Side-chain changes in a minibinder against a halobacterial Amphi-Trp domain

The target is an Amphi-Trp domain-containing protein from Halobacteria.

Target sequence: MLRVTRRFRGLSLEQAMGYLESLGGERIGSNAIEGEGWRAELTAEKVPVGPSYRLTEVTITWTGEEDVLEPIVLRFRLKAFRAPG

Starting minibinder sequence: SEEMKKLQKKAIKLAREIVKKYPGIDNKNLKKMKKLLKDEDVEDPRELVNYLIDLVEENPEIIDENAEEIEEIMDLVGAIEGEEEEEEEEED

In silico complex, binder last:
């Protein structure tokens, strides 16, 4: 059982949940989603990136078996790479 | 920067391998990658990386067969763009 935490700036909570749904997840709460062999919990926070500018930072904590989790995390990272700031 | 030069090398290497390994894929991103590789003057790898990522996202078998190389590229992109990534302790 592996636990992975990653942070993504410029991504909204709903975008992140949507990406995880497209990877086979089903929502189990407003900030939690579960797929076959994996689960993710999400939090979102506004972080300052300039004097009067803030971005949303989503923190995602996955848990699951290594063989299942590694592909899910990589595919999420690929989807998140395409998200505009 | 050192990360940008590393990204350039790895992106070019992986792109060339994909072009050779998957010649039957009819994909616009593959065509654009081939064009960039012919120029041999890829000073800014970001355009190549964009086409590469679009291609692999559309073709999951390429992700599965090249996962380590793709992950290295994503790590380098994150380091260059200032994306924060953090892993916590394993359980069990």
């Amino acid at each position: 059982m592996l636990r992975v935490t990653r942070r993504f700036r410029g991504l909204s909570l709903e975008q992140a949940m949507g990406y995880l749904e497209s990877l086979g997840g089903e929502r189990i709460g407003s900030n939690a989603i579960e797929g076959e062999g994996w689960r993710a919990e999400l939090t979102a926070e506004k972080v300052p990136v300039g004097p009067s500018y803030r971005l949303t930072e989503v923190t995602i904590t996955w848990t699951g078996e290594e063989d299942v989790l590694e592909p899910i995390v990589l595919r999420f990272r690929l989807k998140a790479f395409r998200a505009p700031g | 920067s050192e990360e940008m030069k590393k990204l350039q090398k790895k992106a070019i290497k992986l792109a060339r391998e994909i072009v050779k390994k998957y010649p039957g894929i009819d994909n616009k991103n593959l065509k654009k990658m081939k064009k960039l590789l012919k120029d041999e003057d890829v000073e800014d790898p970001r355009e190549l990386v964009n086409y590469l990522i679009d291609l692999v996202e559309e073709n999951p078998e390429i992700i599965d067969e090249n996962a380590e190389e793709i992950e290295e590229i994503m790590d380098l992109v994150g380091a260059i763009e200032g994306e924060e990534e953090e892993e916590e302790e394993e359980e069990d």

Nothing here has been tested in an assay: all structures and all effects on binding are the predictions of a model.

1. The first design changes Glu89 to Ser in the binder's C-terminal strand, and predicted binding is unchanged. Glu89 only grazes the target's Arg3, and serine makes similarly marginal contact with Leu2 and Arg3. The acidic side chain appears to contribute little here. The starting sequence remains the parent sequence.

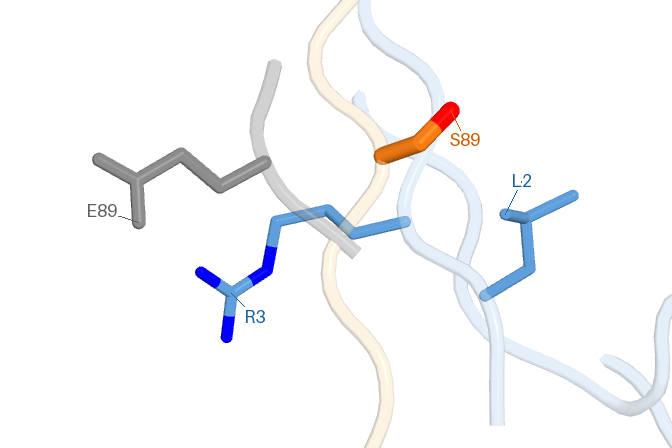
Glu89 to Ser beside target Leu2 and Arg3, with the old side chain in gray, the new one in orange and target residues in blue. The close-ups each come from a single predicted structure, whose polar contacts are dashed; the text counts only contacts that most of the models share.

2. Changing Asp64 to Trp, in the binder's fourth helix, is predicted to be neutral. The aspartate has no persistent partner, whereas tryptophan lies against the target's Glu70, Pro71 and Leu74. Elsewhere, binder Arg46 and Val49 engage target Phe81, while binder Val56 and Ile70 leave target Leu78. These gains and losses may offset one another, and the change is not kept.

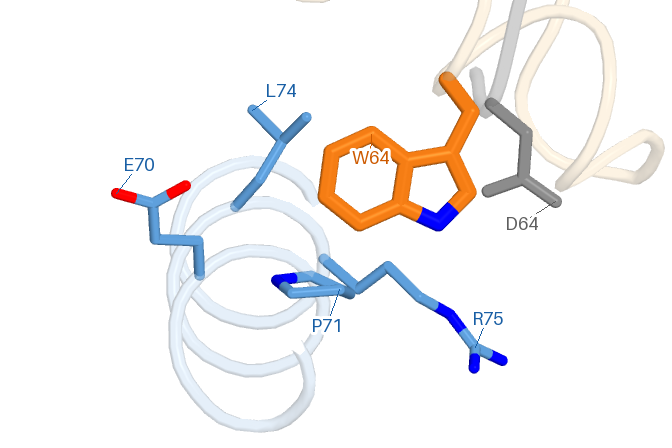
Asp64 to Trp, with target Glu70, Pro71, Leu74 and Arg75.

3. This design combines Ile53 to Met in the binder's third helix with Met74 to Trp in its fourth, and is far inferior by the score. In the parent sequence both residues rest on the target's Leu78 and Phe81, and Met74 also meets Arg77. The variant cannot be placed reliably on the target. A bulky indole or the loss of isoleucine's branched shape could disturb this hydrophobic patch, but the two effects cannot be separated. Both changes are discarded.

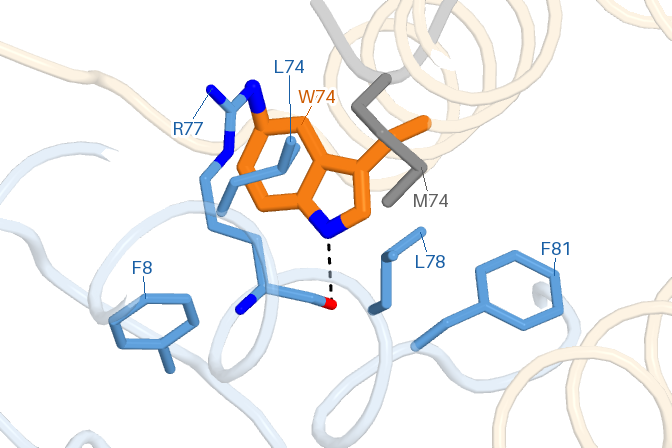
Met74 to Trp, with target Phe8, Leu74, Arg77, Leu78 and Phe81.

4. With Pro60 to Trp in the binder's fourth helix, predicted binding is greatly reduced. Pro60 makes only glancing contact with the target's Arg75, so lost packing is an unlikely explanation, yet the model finds no dependable arrangement for the complex. Proline may set the local backbone geometry, or tryptophan may be too large for the site. Proline is retained.

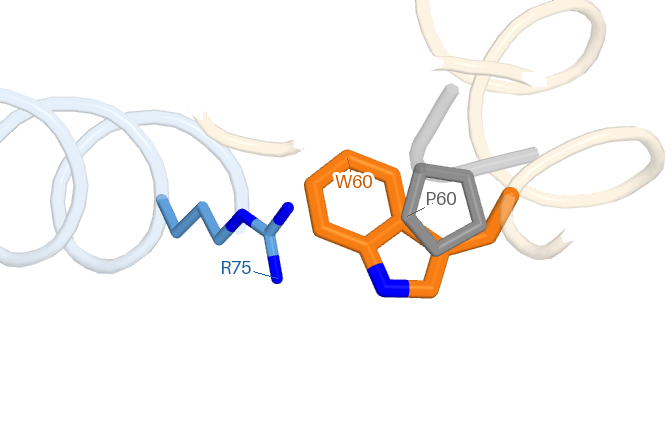
Pro60 to Trp near target Arg75, with the variant laid onto the earlier design's pose.

5. Met74 to Glu in the binder's fourth helix, together with Glu90 to Tyr in its strand, is predicted to be strongly deleterious. Originally Met74 lies against the target's Arg77, Leu78 and Phe81, and Glu90 against Leu2; the variant has no well-defined binding mode. Placing a carboxylate against leucine and phenylalanine is a plausible cause, although the tyrosine may also contribute. Both designs that replace Met74 fare badly, but neither changes it alone. The parent sequence stands.

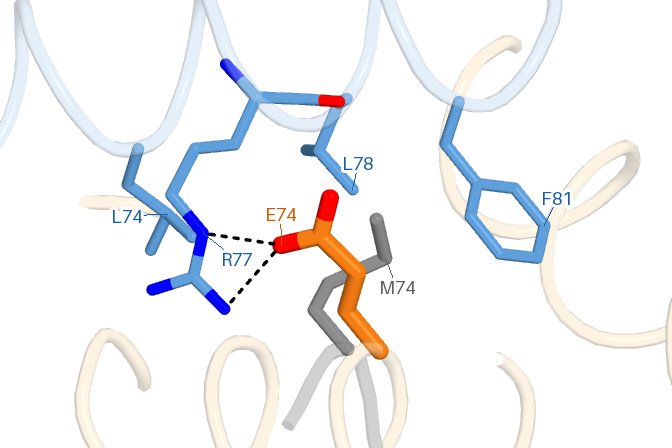
Met74 to Glu, with target Leu74, Arg77, Leu78 and Phe81.

6. Ile63 to Tyr, in the binder's fourth helix, leaves predicted binding essentially unchanged. Isoleucine contacts the target's Arg75 and Leu78, while tyrosine keeps Arg75 and exchanges Leu78 for Leu74. Binder Arg46 and Val49 again reach target Phe81, and binder Val56 loses Leu78. An aromatic ring apparently supplies a comparable nonpolar surface, but with no advantage it is not adopted.

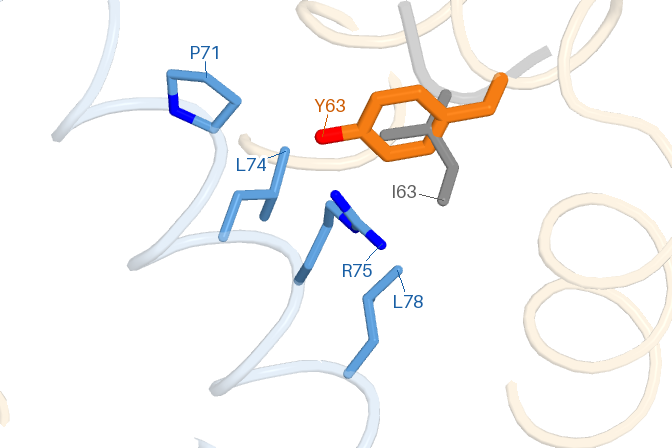
Ile63 to Tyr, with target Pro71, Leu74, Arg75 and Leu78.

7. Changing Glu88 to Val in the binder's strand is expected to enhance affinity. The glutamate lies against the target's Thr5, whereas valine contacts Leu2 and Val4. Side chains along a strand alternate between its two faces, so the new residue meets the opposite, nonpolar face of the target strand. Valine is hydrophobic and favors extended backbones, and both properties probably help. This design becomes the parent sequence.

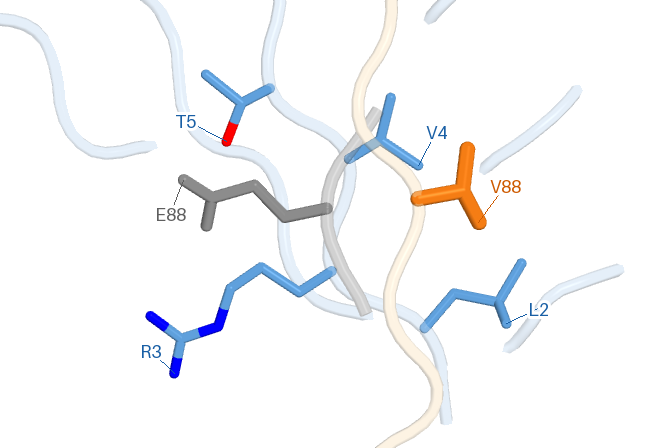
Glu88 to Val, with target Leu2, Arg3, Val4 and Thr5.

8. Glu58 to Gln, in the binder's third helix, is superior by the score. Neither side chain has a lasting contact with the target, so direct interactions do not explain the result. The one addition is a hydrogen bond from the backbone of nearby binder Pro60 to target Arg75. Removing a charge may let this region settle differently, although that is conjecture. Gln58 is carried forward alongside Val88.

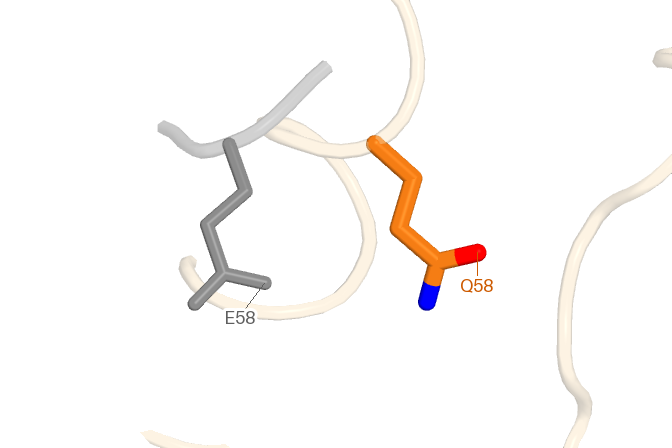
Glu58 to Gln, with the old binder laid onto the new pose and no target residue close enough to be drawn.

9. Ala67 to Val, in the binder's fourth helix, is expected to reduce affinity. Alanine just brushes the target's Leu74, while valine presses against Glu70. Binder Val56 gains contact with target Leu78 and binder Glu57 pairs with target Lys79, but binder Arg46 and Val49 lose their hold on target Phe81. The binder's Glu71 also approaches the like charge of target Glu70. The larger side chain seems to shift the helices unfavorably, and alanine stays.

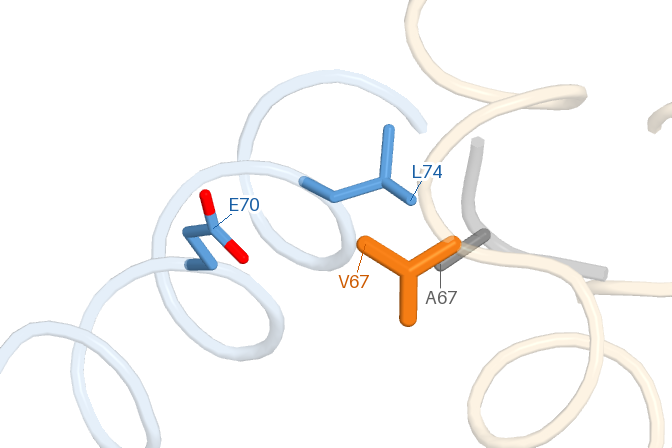
Ala67 to Val, with target Glu70 and Leu74.

10. In the binder's strand, Glu87 to Ser is predicted to be neutral. In the current parent sequence, Glu87 forms a backbone hydrogen bond with the target's Thr5, a role that Glu86 has in the starting design, and a salt bridge with Arg7. Serine preserves the backbone bond and gives up the salt bridge, which suggests that this charge pair is dispensable. The parent sequence is kept.

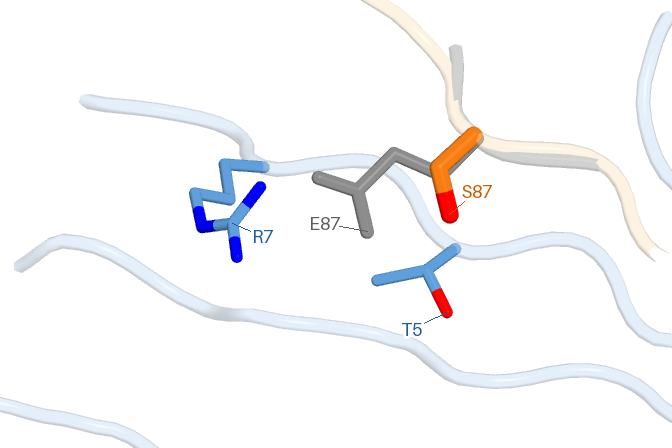
Glu87 to Ser, with target Thr5 and Arg7.

11. The next design changes the same binder residue, Glu87, to Gln, and predicted binding is again unchanged. Glutamine retains the length of glutamate without its charge. As with serine, the backbone bond to target Thr5 persists and the salt bridge to Arg7 disappears. Main-chain pairing thus seems to matter more here than side-chain length or charge. Glu87 remains.

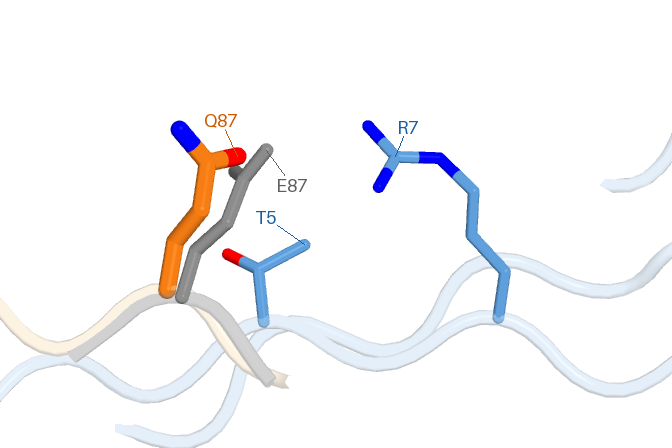
Glu87 to Gln, with target Thr5 and Arg7.

12. Glu86 to Gly, also in the binder's strand, is neither superior nor inferior by the score. The glutamate lies against the target's Val4 and Arg6 and forms a salt bridge with the latter; glycine only skims Thr5 and Arg6. Meanwhile, binder Val56 and Glu57 gain packing around target Leu78, as binder Arg46 leaves target Phe81 and binder Ile53 leaves target Arg82. Either the glutamate adds little or the rearrangement compensates for it. The change is not retained from this design.

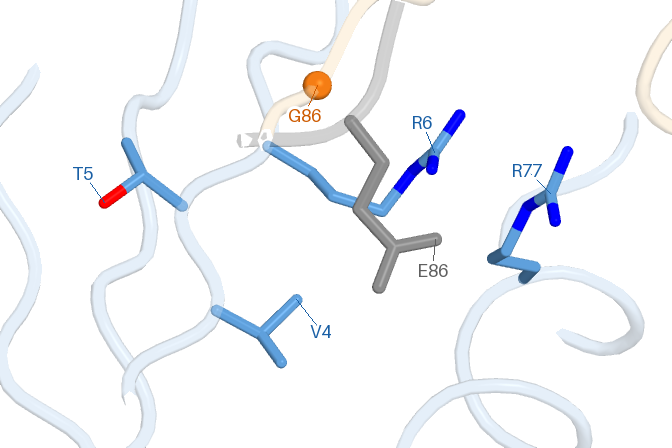
Glu86 to Gly, with target Val4, Thr5, Arg6 and Arg77.

13. Changing Ile63 to Lys in the binder's fourth helix is expected to reduce affinity sharply. Isoleucine sits against the target's Arg75 and Leu78, and with lysine no credible complex is obtained. Since tyrosine is tolerated here, the likely difficulty is the positive charge, which would lie beside an arginine and against a nonpolar surface. Isoleucine is kept.

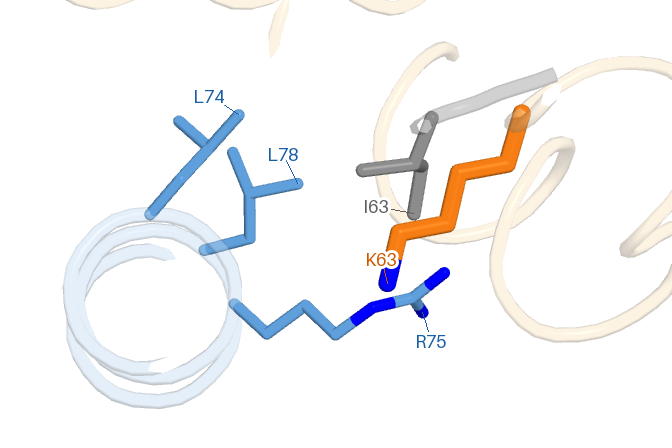
Ile63 to Lys near target Leu74, Arg75 and Leu78, with the variant laid onto the earlier design's pose.

14. With Glu71 to Asn in the binder's fourth helix, predicted binding is improved. Both residues contact the target's Leu74, but asparagine adds a hydrogen bond to Arg77. A short, neutral amide may suit this boundary between nonpolar and charged surface, and it would also avoid any repulsion from target Glu70. Asn71 joins the parent sequence.

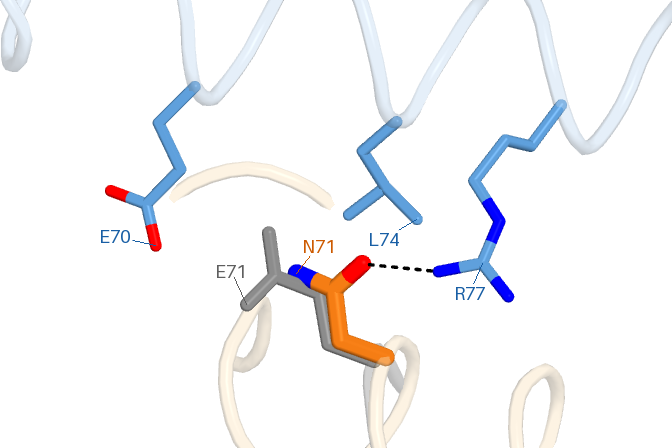
Glu71 to Asn, with target Glu70, Leu74 and Arg77.

15. This design pairs Glu86 to Gly with Glu90 to Arg, both in the binder's strand, and is predicted to be beneficial. Glycine again forfeits the contacts with target Val4 and the salt bridge to Arg6. Arg90 maintains packing on target Leu2 and adds a salt bridge to target Glu66. Binder Glu83 gains a backbone hydrogen bond with target Arg9, and binder Glu84 switches its salt bridge from target Arg7 to Arg6 while meeting Phe8. Binder Ile70 and Asn71 lose packing on target Leu78 and Leu74, respectively. Gly86 alone is neutral in an earlier parent sequence, which points toward Arg90, but the two may cooperate. Both are carried forward.

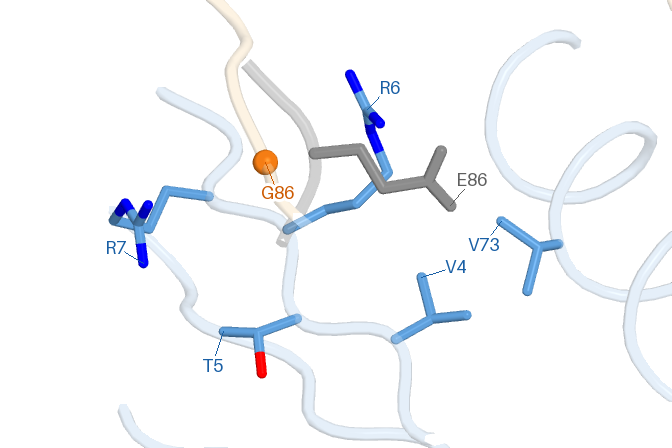
Glu86 to Gly, with target Val4, Thr5, Arg6, Arg7 and Val73.

16. The combination of Asn50 to Tyr in the binder's third helix and Ile62 to Val in its fourth is inferior by the score. Asn50 rests on the target's Phe81 and hydrogen-bonds to Arg82; tyrosine touches both but lacks the hydrogen bond. Position 62 has no regular target contact with either side chain. The lost bond is a reasonable explanation, though an effect of valine on the binder's own packing cannot be excluded. Neither change is kept.

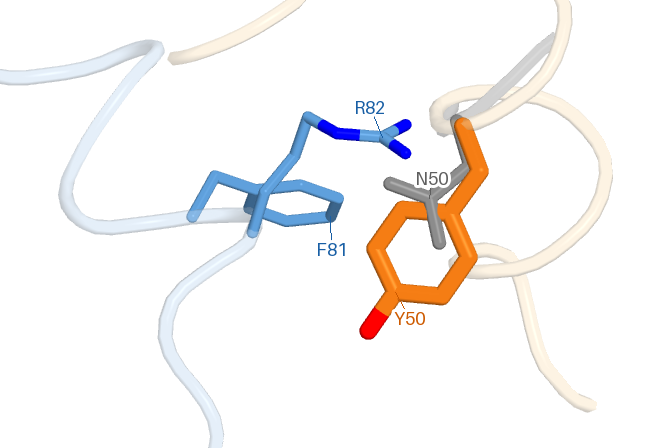
Asn50 to Tyr, with target Phe81 and Arg82.

17. Ala67 to Val in the binder's fourth helix, combined with Asp92 to Gln at its C-terminus, is predicted to be strongly deleterious. Valine now packs against target Leu74, which alanine hardly reaches, and position 92 stays free of stable contacts. Binder Val56 and Asn71 gain packing on target Leu78 and Leu74, respectively, but binder Arg46 and Val49 once more lose target Phe81. This shared loss suggests that valine displaces the helices in both designs containing it, although Gln92 may add to the larger penalty here. Both changes are rejected.

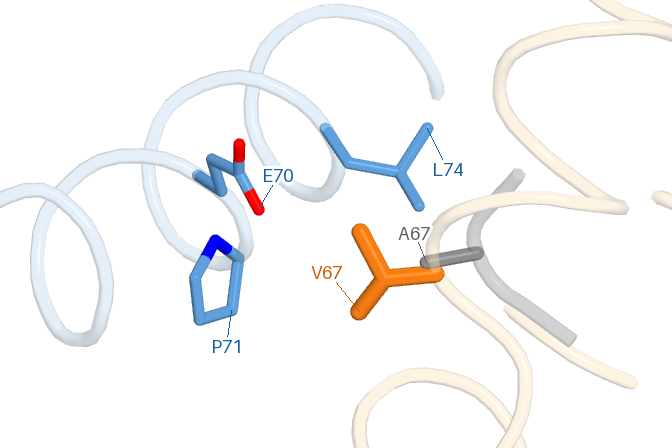
Ala67 to Val, with target Glu70, Pro71 and Leu74.

The best sequence overall is that of design 15, which carries Glu58 to Gln, Glu71 to Asn, Glu86 to Gly, Glu88 to Val and Glu90 to Arg. It is far superior to the starting design by the score, and its interface is predicted with confidence.

Final sequence: SEEMKKLQKKAIKLAREIVKKYPGIDNKNLKKMKKLLKDEDVEDPRELVNYLIDLVEQNPEIIDENAEEINEIMDLVGAIEGEEEGEVERED

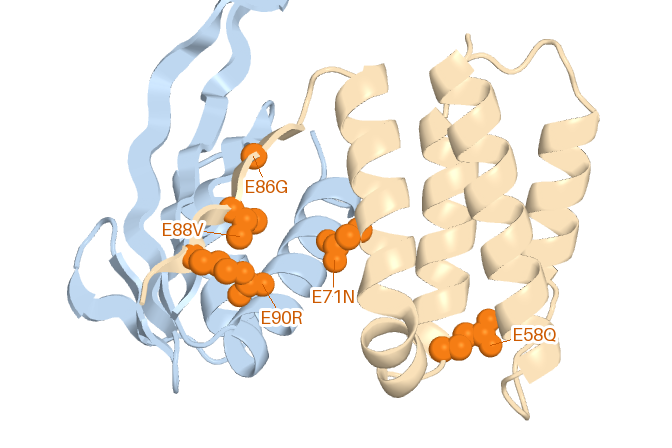
The final complex, with the target in pale blue, the binder in pale orange and the side chains that differ from the start as orange spheres.

The predictions favor a binder that covers two surfaces of this target. The first is the helical patch of target Leu74, Leu78 and Phe81, met by the binder's nonpolar Val49, Ile53, Ile63, Ile70, Met74 and Val77, with Arg46 also holding Phe81. The target arginines around it take polar or acidic binder residues: Asp64 and the Pro60 backbone for Arg75, Asn71 and Asp75 for Arg77, and Asn50, Asp54 and Glu57 for Arg82. Neutral glutamine is preferred at binder position 58, for unclear reasons.

The second surface is the target's N-terminal strand, which pairs with the backbone of binder residues 83, 85, 87, 89 and 91. Here the model favors valine at binder position 88, facing target Leu2 and Val4, and arginine at 90, within reach of target Glu66, in combination with Gly86. The glutamates at binder positions 86, 87 and 89 each appear dispensable.

The changes to avoid in the binder are lysine at 63, tryptophan at 60 and valine at 67. On the less certain evidence of paired changes, Asn50, Ile53 and Met74 are also best left in place.